Engineer: The target is Stage V sporulation protein S: MEVLKVSAKSQPKSVAGAIAAVLREKGAVEVQAVGAGAVKQSVKSIAIARGYVAPNGIDLVCIPAFSKIAIEDEERTAIKFQLESR

The starting design is a 76-residue minibinder: SAEAAVKEFFRLLARVKEAEEVAILVIRLILQLSDKQTIEARPIFEREQAEFYKRHPPGSRLGRISDQFYEALFGD

Co-folded model of the target and the binder:
């Protein structure tokens, strides 16, 4: 599974391009976001990515969940967005 | 406002029956707030969470869920 980490400073169109590329190639991608800002950018990116992949016949769906990730030797609670084509 | 959004979040959280609804409530709260309101929301969340704990202690299902939300939103 390809994993894309998003931050509050990420550019939504750039992230959307990466999401679309992985969906076209592999059919699934996970987005990880720590903190409210990263979550906002992730949601924007996913919305844009739906438009990028729709001409390819890809119906992007999103399943959000909690995840634990390691940052600088500390475990952090994050939100993950499981993205799949349908 | 940040206060209204946080109070609504906890009111909805108290009624959650399915695990799948949980992440959606977090995303909903985040989307209701501007970036400045999100910063202001931390002490408000802490205050409302303390009230929430009176009925849903930290060891309970909903108490633990609210702890996960706090960490996901405001954790360093």
């Amino acid at each position: 599974m390809e994993v894309l980490k998003v931050s509050a400073k990420s550019q939504p169109k750039s992230v959307a391009g990466a999401i679309a590329a992985v969906l076209r190639e592999k059919g699934a991608v996970e987005v990880q976001a720590v903190g409210a800002g990263a979550v906002k950018q992730s949601v924007k990116s996913i919305a844009i990515a739906r438009g990028y992949v729709a001409p390819n016949g890809i119906d992007l769906v999103c399943i959000p969940a909690f995840s634990k990730i390691a940052i600088e030797d500390e475990e952090r609670t994050a939100i993950k967005f499981q993205l799949e084509s349908r | 406002s940040a206060e209204a959004a946080v109070k609504e979040f906890f009111r909805l959280l108290a009624r959650v029956k399915e695990a799948e609804e949980v992440a959606i409530l977090v995303i909903r709260l985040i989307l209701q707030l501007s970036d400045k309101q999100t910063i202001e929301a931390r002490p408000i969340f802490e205050r409302e969470q303390a009230e929430f704990y009176k009925r849903h202690p930290p060891g309970s299902r909903l108490g633990r869920i609210s702890d996960q939300f706090y960490e996901a939103l405001f954790g360093d």

What does the site look like?

Analyst: The target offers helical residues A36, V39, K40 and V43, loop residues V34 and G35, and strand residues P64 to F66, R76 to I79 and F81. Much of that surface is hydrophobic, with positive charges at K40 and R76. Every structure and binding outcome here is computed rather than measured. The starting design, our first parent, has no reliable placement on the target.

Engineer: Rate D76→Q, at the binder's tail: helps, hurts, or neutral?

Analyst: Neutral, by prediction. Removing the side chain's negative charge still leaves the binder without a settled pose. The parent stays.

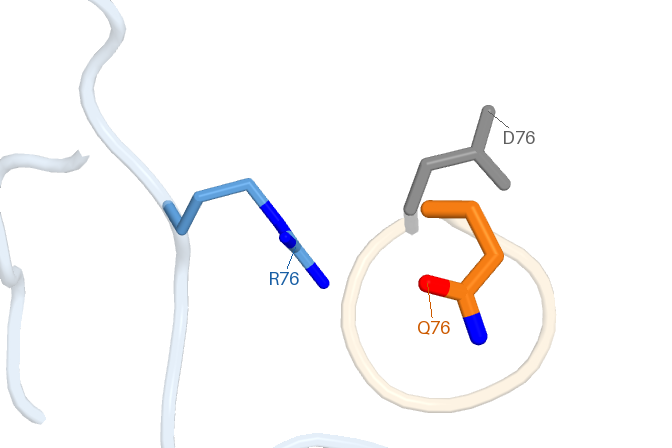
D76→Q near target R76, with the old side chain gray, the new one orange and the target's residues blue. In every panel, a dashed line is a polar contact in that particular model; the discussion ignores those that don't recur across predictions.

Engineer: Hypothetically, would V22→G + D76→Q make binding worse or better?

Analyst: Better, as modelled. A pose emerges in which G22, in binder helix 2, grazes target F66, and binder Q76 brushes target V34 and R76. Since D76→Q alone changes little, V22→G appears to make the difference, perhaps by making room for F66. This becomes the parent, with both mutations.

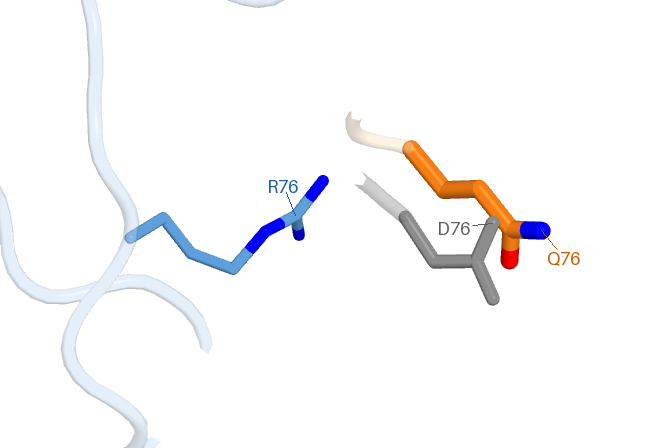
The D76→Q mutation of this pair, beside target R76.

Engineer: Would E71→Y, in helix 4, hurt how the binder sticks?

Analyst: No, it's predicted to have no real effect. The glutamate hydrogen-bonds to target T77 and rests against it, while tyrosine hardly reaches it. That suggests the bond is dispensable. The parent keeps E71.

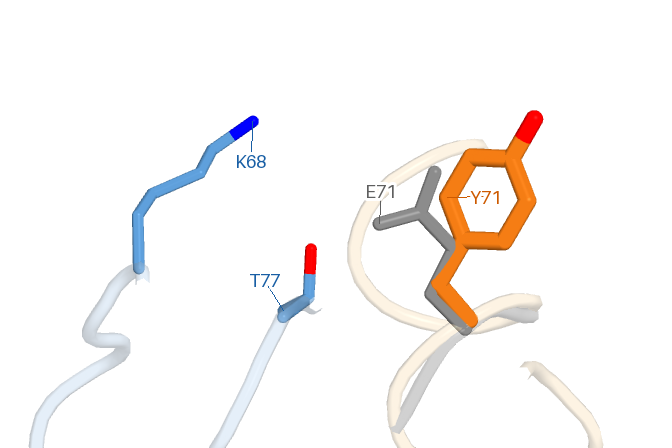
E71→Y with target K68 and T77.

Engineer: How do you rate F69→E, also in helix 4?

Analyst: It hurts predicted binding badly. The phenylalanine lies against target F66, and with glutamate there is no dependable pose. A charge may be costly beside that aromatic ring, where it would be partly cut off from water.

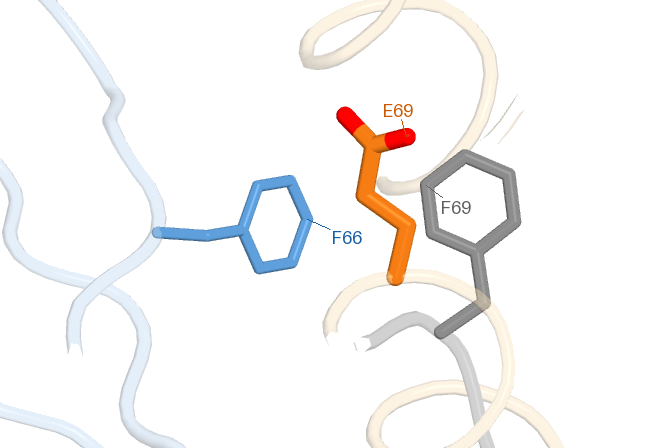
F69→E beside target F66.

Engineer: Would L33→P, in the loop after helix 2, make binding worse or better?

Analyst: Far worse, in the prediction. The backbone of binder L33 hydrogen-bonds to target K40, and the proline design has no clear placement. Replacing leucine may alter the loop shape that presents this backbone.

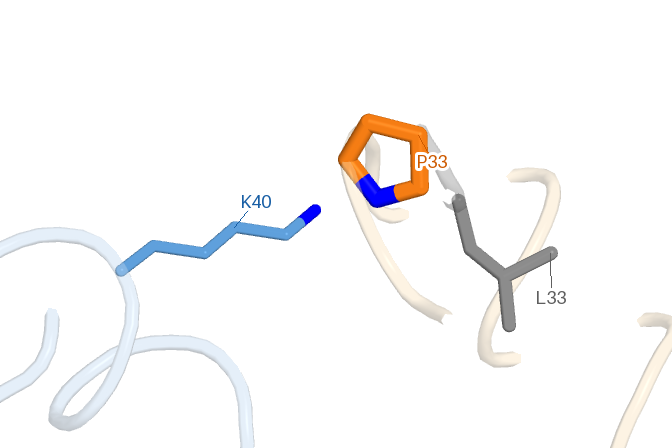
L33→P near target K40, with the variant laid onto the parent's pose.

Engineer: Would L33→N + E71→L hurt?

Analyst: Yes, it's predicted to hurt severely. In the parent, these positions hydrogen-bond to target K40 and T77 respectively, and now the whole pose is uncertain. The single mutations at those positions make the loop the likelier cause, but this pair doesn't separate them.

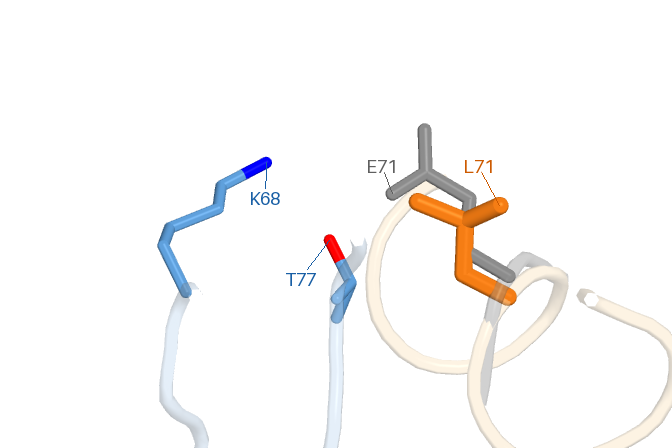
E71→L near target K68 and T77, with the variant laid onto the parent's pose.

Engineer: Rate I30→A, in helix 2.

Analyst: It helps predicted binding. Isoleucine contacts target A36, V39 and K40, and alanine keeps the first two. Meanwhile binder V26 gains packing against target I79, and binder L31 against target K40. The smaller side chain probably lets the helix seat more snugly. This is the new parent.

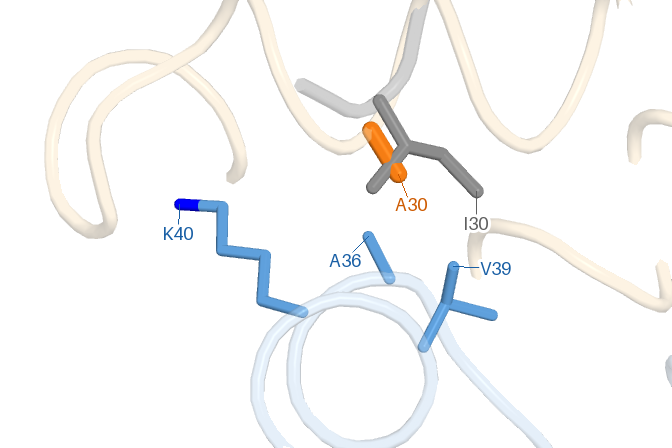
I30→A with target A36, V39 and K40.

Engineer: Next door, would L31→Y make binding worse or better?

Analyst: Much worse, as computed. Leucine fits against target K40 and V43, whereas tyrosine leaves no trustworthy pose. Its long, rigid, polar-tipped side chain may not suit that space.

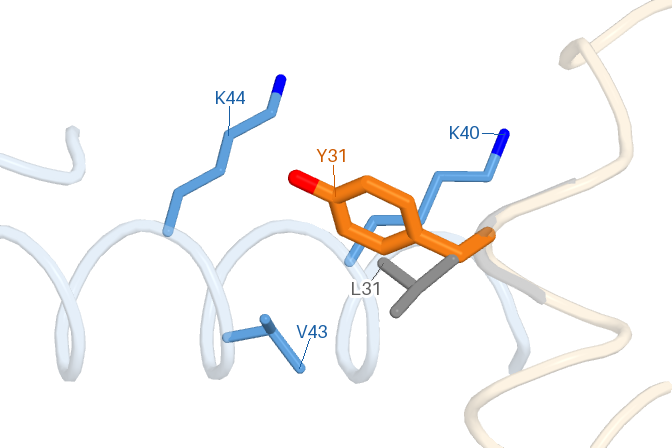
L31→Y with target K40, V43 and K44.

Engineer: Would D35→N, in helix 3, hurt the binder's grip?

Analyst: Yes, a large loss is predicted. Aspartate forms a salt bridge with target K40, while asparagine makes only a hydrogen bond. The two are nearly the same size, so the negative charge seems to be what counts.

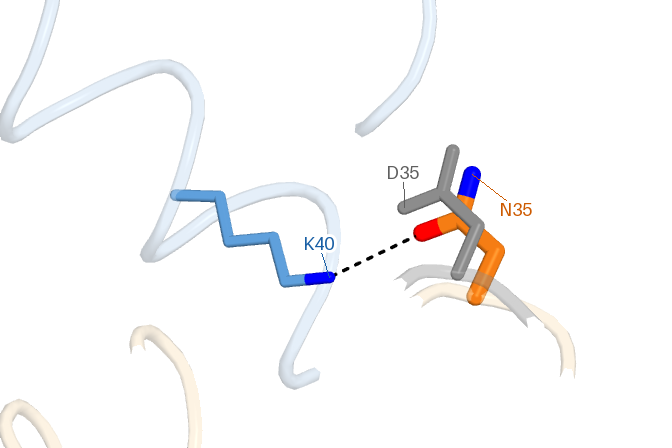
D35→N beside target K40.

Engineer: Does L31→E help, hurt, or do neither?

Analyst: It's expected to hurt. Glutamate still meets target V43 but loses leucine's packing on target K40, and no salt bridge appears despite the opposite charges. This position probably suits a nonpolar group lying along the lysine's hydrocarbon stem.

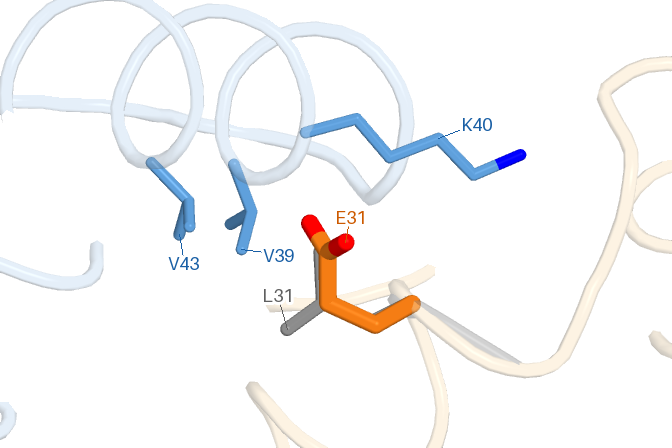
L31→E with target V39, K40 and V43.

Engineer: Hypothetically, is binding worse or better with I27→M, in helix 2?

Analyst: Far worse, by prediction. Isoleucine nestles among target V39, P64, I79 and F81, and with methionine the binder can't be placed reliably. Both are hydrophobic, so the compact, branched shape likely matters.

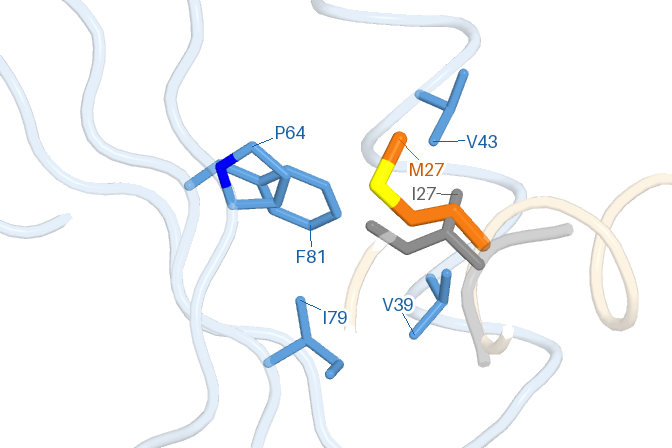
I27→M among target V39, V43, P64, I79 and F81.

Engineer: Would D35→T + Q76→I hurt?

Analyst: Yes, it's predicted to weaken binding. Threonine trades the salt bridge to target K40 for a glancing contact. At the tail, position 76 loses its backbone hydrogen bond to target R76 and only skims it, though binder G75 picks up such a bond. The lost charge is a plausible cause, given D35→N, but either mutation could contribute.

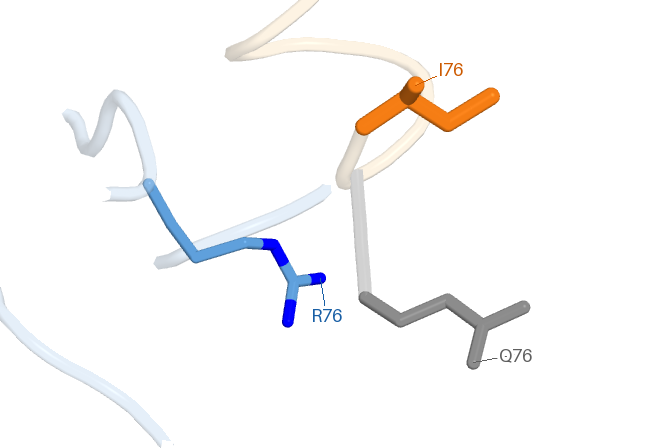
Q76→I near target R76, with the parent laid onto the new pose.

Engineer: Rate A30→M + L73→V, in helices 2 and 4.

Analyst: The pair hurts modelled binding. Methionine retains alanine's contacts with target A36 and V39, but position 73 loses its backbone-to-backbone hydrogen bond with A36 and scarcely touches it. Binder V26 and A72 also lose their packing on target I79, as does binder F69 on target F66. Both helices may be displaced, though neither mutation can be singled out.

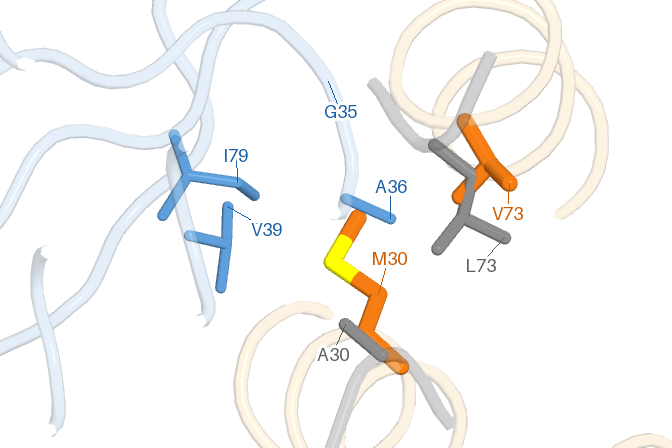
A30→M + L73→V with target G35, A36, V39 and I79.

Engineer: Would I24→S + E71→L, in the same helices, be worse or better?

Analyst: Worse, as predicted. Binder I24 lightly touches target P64, while serine has no consistent contact. Leucine at 71 stays against target T77 without the hydrogen bond. Binder A72 and L73 gain packing on target F66 and A36 respectively, so the contacts don't clearly explain the decline.

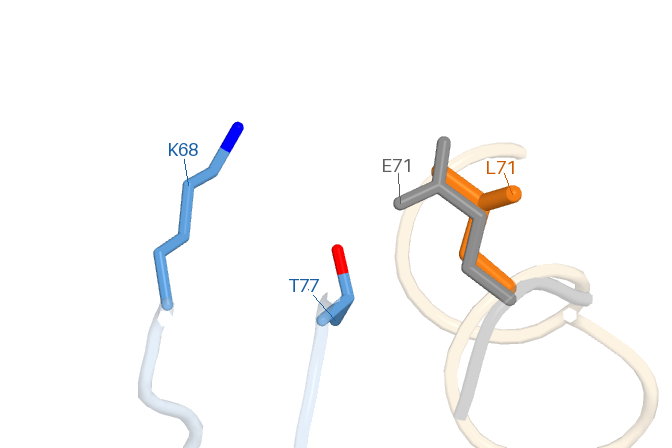
The E71→L mutation of this pair, with target K68 and T77.

Engineer: Would G22→A + Q68→G hurt how it sticks?

Analyst: Yes, the predicted loss is large. Alanine at 22 presses more fully on target F66, while position 68, in helix 4, gives up its packing on that ring and only grazes it and target T77. Alanine might crowd F66, and glycine might loosen helix 4, but their effects aren't separated.

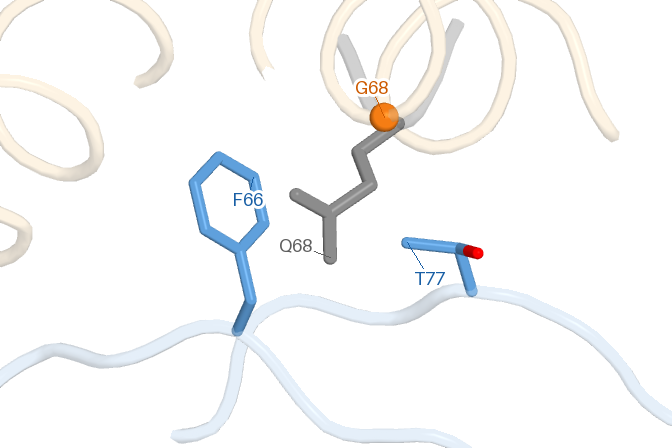
Q68→G with target F66 and T77.

Engineer: Rate F69→S, in helix 4: helps, hurts, or neutral?

Analyst: It helps greatly, by prediction. Serine makes only faint contact with target F66, where phenylalanine packs against it, but binder A72 now packs on F66 and binder Q68 on target T77. A small, uncharged residue may let the helix settle closer without the penalty suggested by glutamate. The mutation is kept.

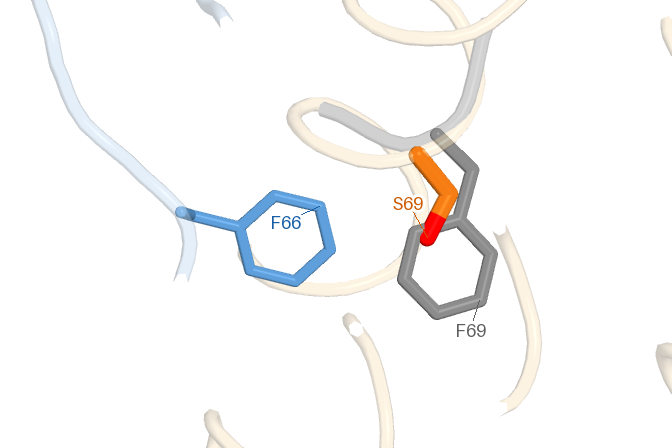
F69→S beside target F66.

Engineer: Which design ranks best overall?

Analyst: The one carrying V22→G + I30→A + F69→S + D76→Q: SAEAAVKEFFRLLARVKEAEEGAILVIRLALQLSDKQTIEARPIFEREQAEFYKRHPPGSRLGRISDQSYEALFGQ

Its predicted binding is far better than the starting design's, and its interface is modelled with confidence.

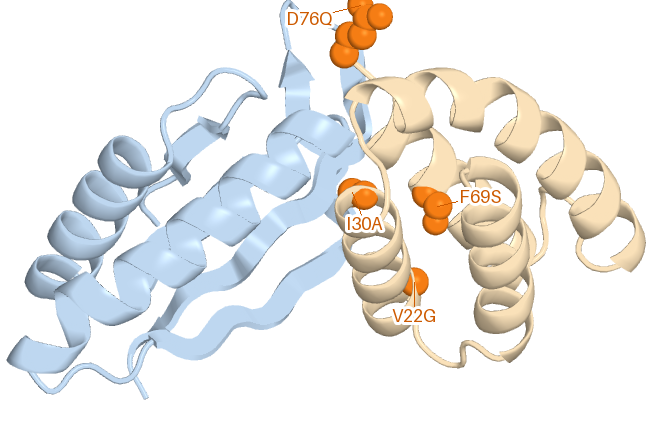
The final complex, with the target pale blue, the binder pale orange and the side chains that differ from the start as orange spheres.

Engineer: So what does this target want from a binder?

Analyst: The predictions favor a closely fitted hydrophobic face on helix 2. Binder I27 sits among target V39, P64, I79 and F81, and binder L31 against target K40 and V43. Binder A23 and V26 together cover target A65, F66 and I79. Target K40 also takes a salt bridge from a negative residue, binder D35, and a backbone hydrogen bond from binder L33.

On helix 4, binder I65, Q68 and A72 gather around target F66. The backbones of binder A72, L73 and the tail's Q76 hydrogen-bond to target G35, A36 and R76 respectively.

Small side chains are favored at binder positions 22, 30 and 69, apparently because they let their neighbors reach the target. The predictions argue against glutamate at 69, methionine at 27, tyrosine or glutamate at 31, proline at 33, and removing the charge at 35.